# Substitutions in a minibinder against an Actinomadura DUF317 protein

The target was the DUF317 domain-containing protein from Actinomadura.

Target sequence: MEIPPSPPVAPSPLDAWRARRHLGRLARRLRRRGWTAQARFTASPPLLRVFDARVPRIGDSIAANREEAGWWFMSSTGERLAPCADPDWAVSKISVQLAPFISCALERQGPL

Starting binder sequence: EPPIPLTVEEAKEILAEVFKDNPALAKKLQEYIEKYRDRILIYLVGDEIVIVPKDAENPAQGFEIDLKEQ

Here is the predicted structure of the unmutated complex.
Amino acid sequence: MEIPPSPPVAPSPLDAWRARRHLGRLARRLRRRGWTAQARFTASPPLLRVFDARVPRIGDSIAANREEAGWWFMSSTGERLAPCADPDWAVSKISVQLAPFISCALERQGPL
Amino acid sequence: EPPIPLTVEEAKEILAEVFKDNPALAKKLQEYIEKYRDRILIYLVGDEIVIVPKDAENPAQGFEIDLKEQ
Repeated sequence: MEIPPSPPVAPSPLDAWRARRHLGRLARRLRRRGWTAQARFTASPPLLRVFDARVPRIGDSIAANREEAGWWFMSSTGERLAPCADPDWAVSKISVQLAPFISCALERQGPL
Repeated sequence: EPPIPLTVEEAKEILAEVFKDNPALAKKLQEYIEKYRDRILIYLVGDEIVIVPKDAENPAQGFEIDLKEQ
């Protein structure tokens, strides 16, 4: 065989397309709850950056991965957040993760 | 800029220094790093602390903390 198998570095084009669709649905739900969500769909794998526009210094990157039993949203710690079929649950998990940092930052970000 | 690996202790020291005017925020960020210390790697990349999972086969951009005010 003259051509070695491709390295498994990037998702297939179909899986990348599916990941983008899952992250797109999550992004719309996050924006409805007041978060800023920025697509980084040229990254491999595709990512969704999430932050509060008032505190842009702090944010997480969310991936959508195909697992044994379906698609899951993943945080940057490698923890599963929620099945992609339940983006509202993912929003709740992301909010619990980020809100304490945002609250602390806004209490000290007063005018001078 | 090339990433500089940080220990948990080094990251906590930087957070305390950078967020000295907001110690509650520094403490929350330090507690977050401590909670996940066995599952993450921490890097200083330019003016950011970036926290990524140890076991990611294709690590992506992680939890990002901008250390510089602009």

All structures and binding outcomes described here were predicted by computer, and none was measured.

Design 1. F19R+N22M changed two loop residues of the starting binder, which served as the first reference. Phe19 had rested against target Arg57, while Asn22 had hydrogen-bonded to the backbone of target Cys104 and touched Arg108. The pair seemed to diminish predicted affinity greatly, and was dropped. No reliable bound structure emerged, and this design alone could not separate the two substitutions.

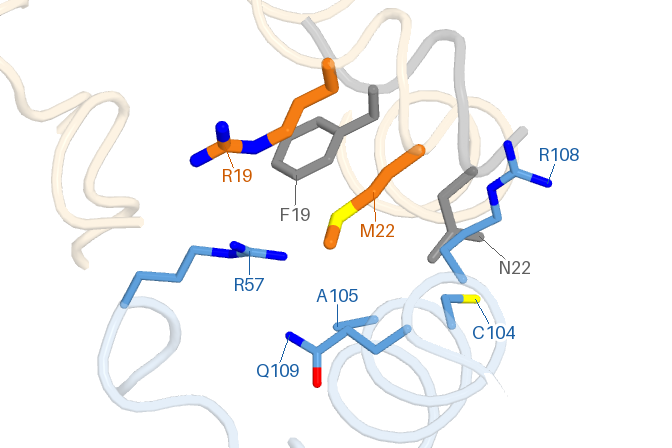
F19R+N22M near target Arg57, Cys104 and Arg108, with old side chains in gray, new ones in orange and target residues in blue. The close-ups each come from a single predicted structure, whose polar contacts are dashed; the text counts only contacts that most of the models share.

Design 2. E64Q+I65H altered the binder's third strand. Glu64 had formed salt bridges with target Arg40 and Arg49 and paired its backbone with Gly59, while Ile65 had only grazed target Arg57. The pair was predicted to be highly unfavorable for binding and was discarded. The binder could not be placed with confidence, so neither the cause nor the responsible substitution was clear.

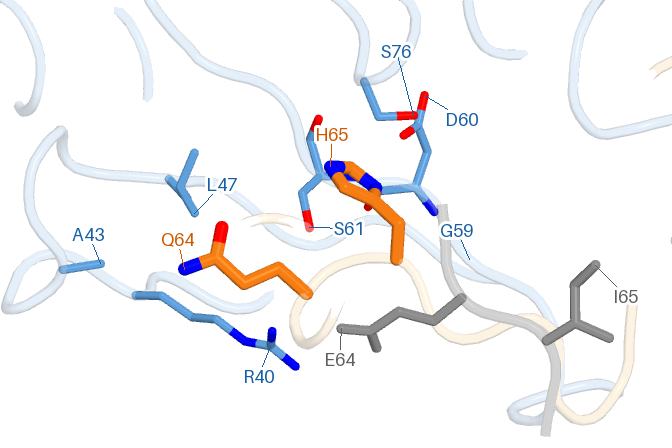
E64Q+I65H overlaid on the reference pose, with target Arg40, Gly59 and Asp60.

Design 3. F19R alone replaced the binder's loop phenylalanine that lay against target Arg57. The prediction flagged a possible large affinity loss, and the reference stayed. There was no dependable pose to inspect, but repulsion between two arginines was a plausible cause. This substitution could have been enough to account for the first design's result.

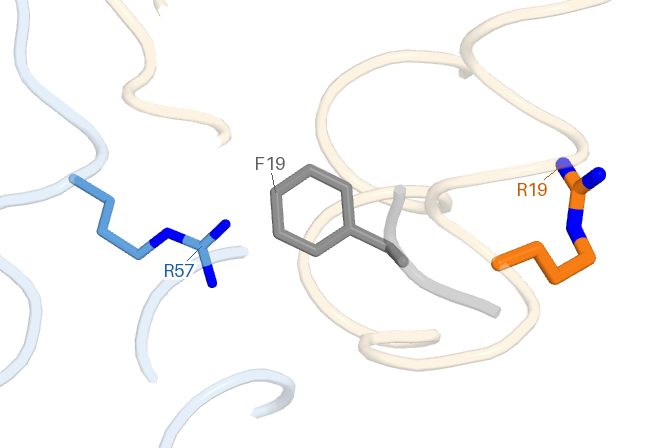
F19R overlaid on the reference pose beside target Arg57.

Design 4. D66E lengthened an acidic side chain in the binder's third strand, where Asp66 had touched target Arg57 and held it through backbone hydrogen bonds. Following D66E, the binder was expected to bind about as tightly as the reference, which was retained. Glu66 kept the same contacts, and binder Lys28 gained one with target Cys104. Side-chain length probably mattered little because the main chain supplied the hydrogen bonds.

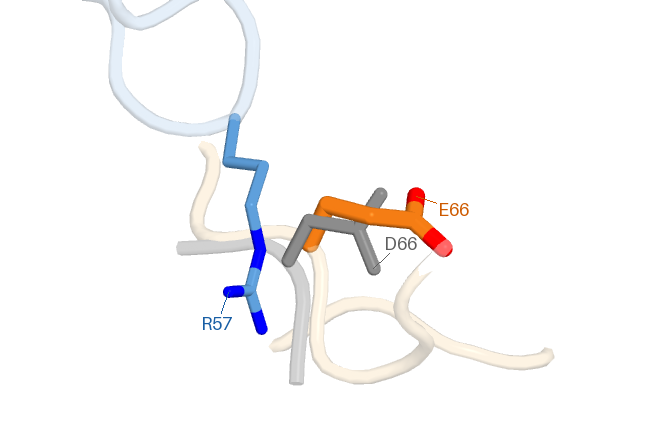
D66E beside target Arg57.

Design 5. K28R exchanged basic residues in the binder's second helix, where Lys28 had leaned on target Pro100 and Phe101. As modelled, it likely made the binder neither tighter nor looser, and it was not kept. Arg28 touched both residues and also reached Cys104. Either long side chain could apparently cover this nonpolar stretch of the target helix.

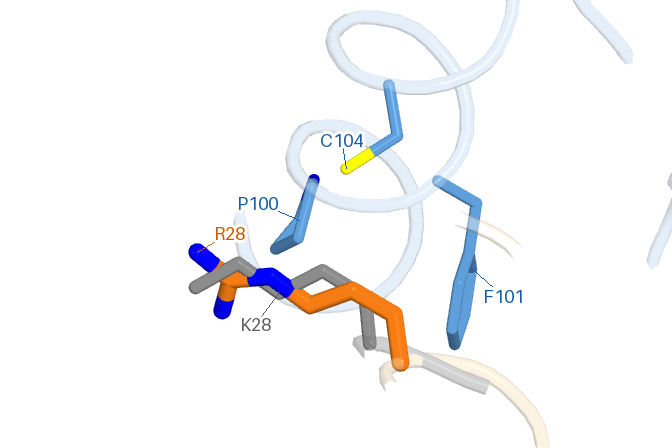
K28R with target Pro100, Phe101 and Cys104.

Design 6. F19P put proline in the binder loop in place of the ring that met target Arg57. Following F19P, the complex was predicted to be less stable, so Phe19 stayed. The bound arrangement was uncertain, though proline may have both removed useful contact surface and constrained the loop.

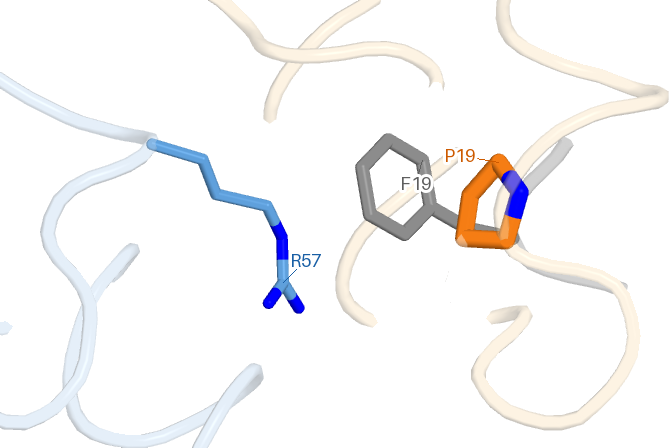
F19P near target Arg57.

Design 7. E64Y placed an aromatic residue in the binder's third strand, replacing the glutamate that bridged to target Arg40 and Arg49 and paired with Gly59. It seemed to enhance predicted affinity, and this design became the reference. Tyr64 preserved the backbone pairing, lay against target Arg49, Arg57, Ile58 and Gly59, and hydrogen-bonded to the backbone of Pro56. Elsewhere, binder Glu48 took up a salt bridge with target Arg49 and binder Lys28 reached Cys104, while binder Ile40 left Thr77. The ring's broad contact and added hydrogen bond probably outweighed the original salt bridges.

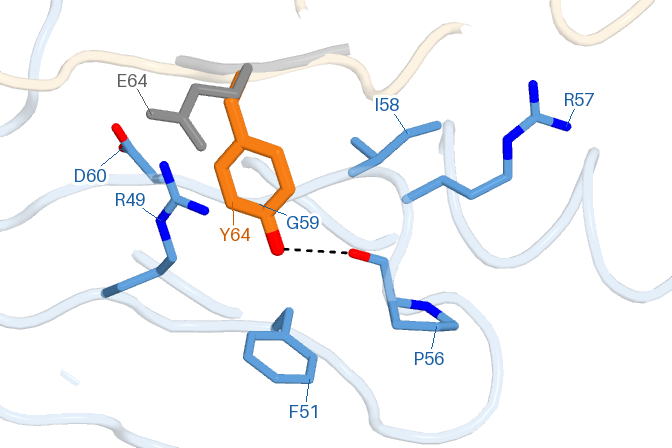
E64Y with target Arg49, Pro56, Arg57, Ile58 and Gly59.

Design 8. E57Q+E69P removed two acidic side chains from binder loops. Glu57 had made no lasting target contact, and Glu69 had rested on target Arg57. The pair was computed to be favorable for binding, and both were carried into the reference. Gln57 only brushed target Pro8, and Pro69 scarcely reached target Arg57, but binder Gln70 now met that arginine and binder Ile40 returned to Thr77. These small shifts did not clearly explain the gain, and neither substitution could be credited alone.

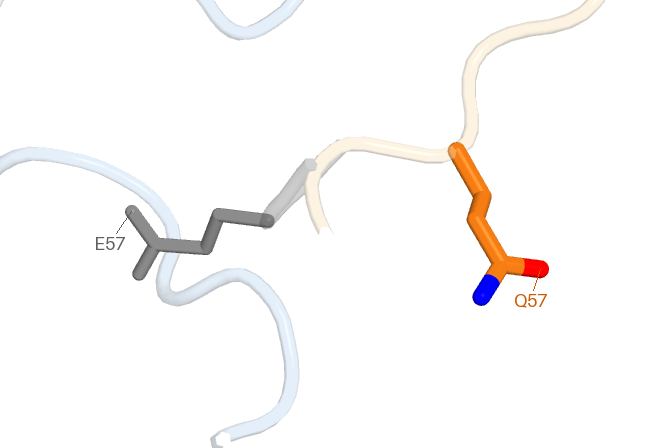
E57Q, with the earlier binder overlaid on the new pose and no target residue near enough to draw.

Design 9. F19Y added a hydroxyl to the binder's loop ring beside target Arg57. The prediction flagged a possible affinity loss, and the substitution was dropped. Tyr19 still met Arg57, but binder Tyr32 lost its packing against target Thr77 and Gln97, and binder Ile40 lost Thr77. The hydroxyl may have shifted how the binder sat, with effects beyond the loop.

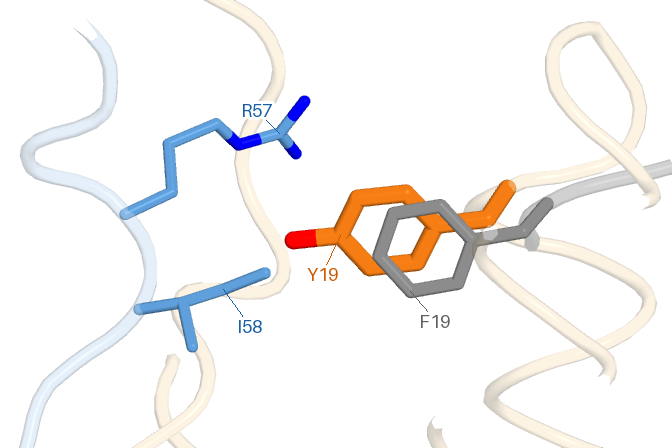
F19Y with target Arg57 and Ile58.

Design 10. P53S changed the binder's second strand, where Pro53 had lain against the target loop of Ser76, Thr77 and Gly78. Following P53S, the binder was predicted to bind more tightly, and it became the reference. Ser53 kept the Thr77 contact and formed a backbone-to-backbone hydrogen bond with Ser76, although binder Tyr32 lost packing against target Gln97. Unlike proline, serine has a backbone NH and a less restricted main chain, either of which could have allowed the new bond.

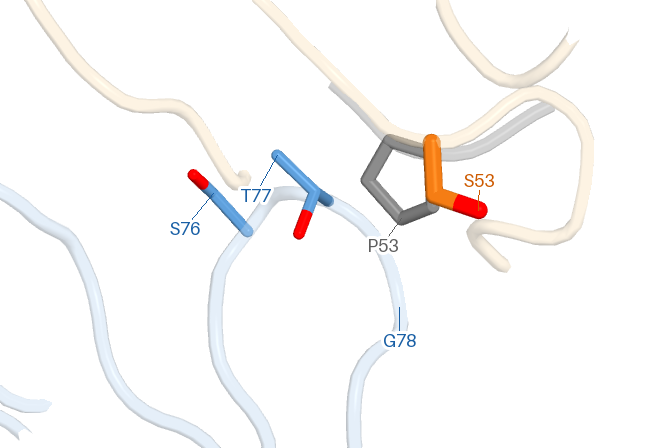
P53S with target Ser76, Thr77 and Gly78.

Design 11. I40K+Q57D introduced two charges into the binder. Ile40, in the first strand, had been in marginal contact with target Thr77, and loop residue Gln57 had skimmed target Pro8, Val9 and Pro45. As modelled, the pair likely made a much looser binder, and it was discarded. Lys40 pressed against Thr77, Asp57 grazed Pro8, and binder Tyr64 gained target Phe51. However, binder Tyr32 and Tyr36 both lost Thr77, and Tyr36 lost its hydrogen bond to target Glu79. Lysine may have displaced those tyrosines, but neither substitution was tested alone.

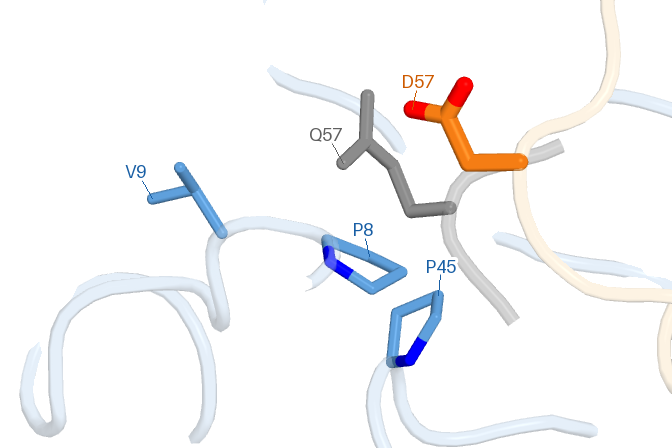
Q57D with target Pro8, Val9 and Pro45.

Design 12. D66G removed the side chain of the binder's third-strand aspartate, which had touched target Arg57 alongside its backbone hydrogen bonds. Following D66G, the modelled complex was about equally stable, and the reference stayed. Gly66 lost the packing but kept the hydrogen bonds. Binder Arg39 gained a bond to the backbone of target Gly78, while binder Glu48 lost its salt bridge to Arg49. Together with D66E, this suggested that position 66 worked mainly through its backbone.

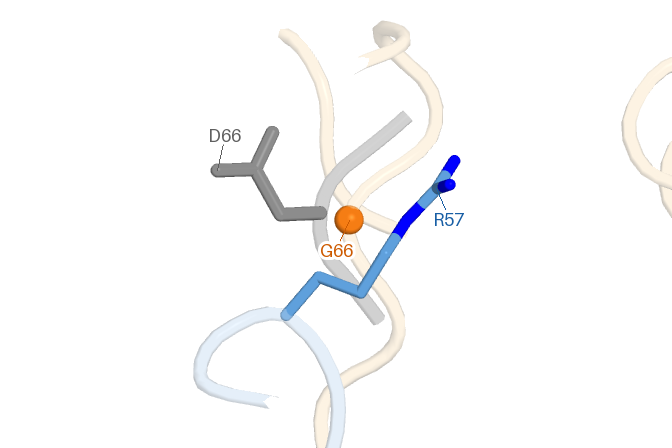
D66G beside target Arg57.

Design 13. F19E put an acid in place of the binder's loop ring against target Arg57. It seemed to leave predicted affinity intact and was not adopted. Glu19 formed a salt bridge with Arg57, and binder Gln57 and Pro69 gained contacts with target Pro45 and Arg57, respectively. Meanwhile, binder Leu29 lost target Ile58, Tyr32 lost target Thr77, and Asp66 lost a hydrogen bond to target Arg57. Charge pairing apparently made up for the missing ring and these losses.

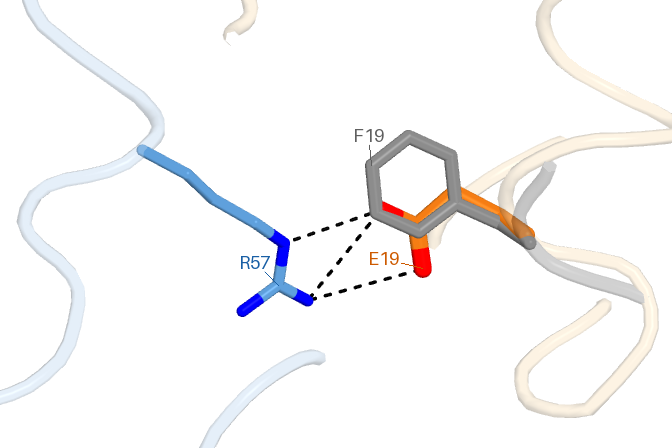
F19E beside target Arg57.

Design 14. E17R reversed a charge in the binder's first helix, where Glu17 had no persistent target contact. It was predicted to be favorable for binding and joined the reference. Arg17 made no persistent contact either, so the interface did not explain the gain. An effect on the binder's own helix was possible.

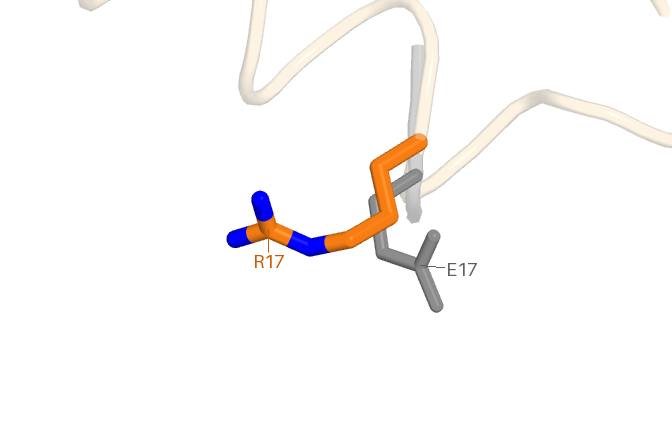
E17R, with no target residue near enough to draw.

Design 15. F19N replaced the binder's loop phenylalanine, still resting on target Arg57, with a small neutral amide. The prediction flagged a possible affinity loss, and Phe19 was retained. Asn19 did not engage the target steadily. Binder Leu29 lost target Ile58, and binder Asp66 and Lys68 lost backbone hydrogen bonds to Arg57, although Pro69 gained contact with it. Asparagine probably offered the arginine neither a broad face nor a compensating charge.

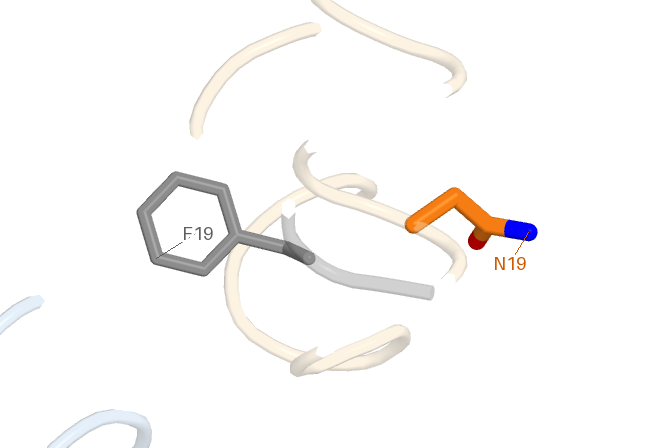
F19N, with the earlier binder overlaid on the new pose and no target residue near enough to draw.

Design 16. F63N changed the binder's third strand, where Phe63 had nestled among target Ile58, Gly59, Asp60, Leu98 and Phe101, with its backbone bonded to Ser76. Following F63N, the binder was expected to bind far less tightly, and the reference stayed. Asn63 kept that backbone bond and added hydrogen bonds to Asp60, Ser76 and the Gly59 backbone, while binder Lys28 gained target Pro100. The contacts from position 63 to Ile58, Leu98 and Phe101 were gone, suggesting that polar bonds could not replace a ring in this hydrophobic pocket.

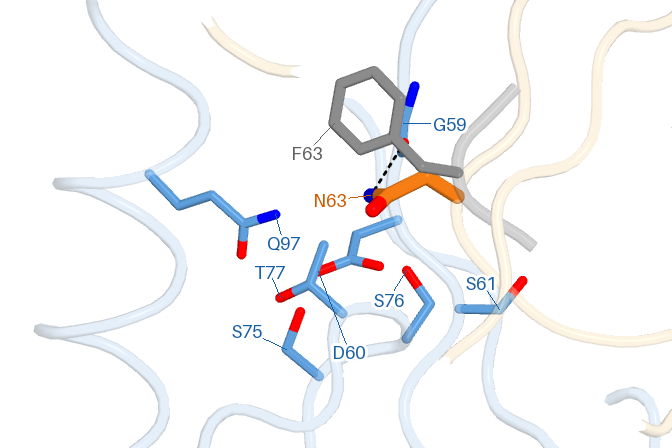
F63N with target Gly59, Asp60 and Ser76.

The best overall was design 14, which carried E17R+P53S+E57Q+E64Y+E69P. It was predicted to bind far better than the starting binder, and its interface was modelled with confidence.

Final binder sequence: EPPIPLTVEEAKEILARVFKDNPALAKKLQEYIEKYRDRILIYLVGDEIVIVSKDAQNPAQGFYIDLKPQ

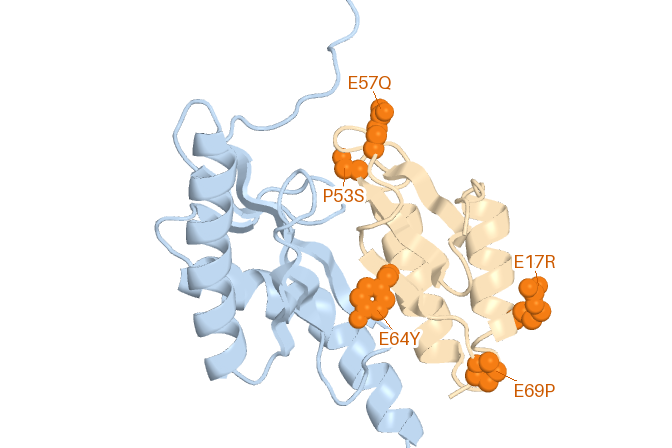
The whole final complex, with the target in pale blue, the binder in pale orange and side chains that differ from the start as orange spheres.

The predictions favored a binder strand paired with target Arg57 and Gly59, carrying phenylalanine at position 63 for the hydrophobic pocket and tyrosine at 64 to span target Arg49 and Pro56 through Gly59. Binder position 66 appeared to need mainly its backbone, and serine at 53 allowed backbone pairing with target Ser76. Binder Leu25 and Leu29 covered target Ile58 and Phe101, and binder Tyr32 and Tyr36 bonded to target Gln97 and Glu79, although these positions were never varied. Position 28 accepted lysine or arginine. E17R and E57Q+E69P were favored for reasons that remained unclear.

Facing target Arg57, the predictions favored phenylalanine or glutamate at binder position 19 and argued against tyrosine, proline, asparagine and especially arginine. They also strongly disfavored a small polar residue such as asparagine at 63, and the pairs E64Q+I65H and I40K+Q57D.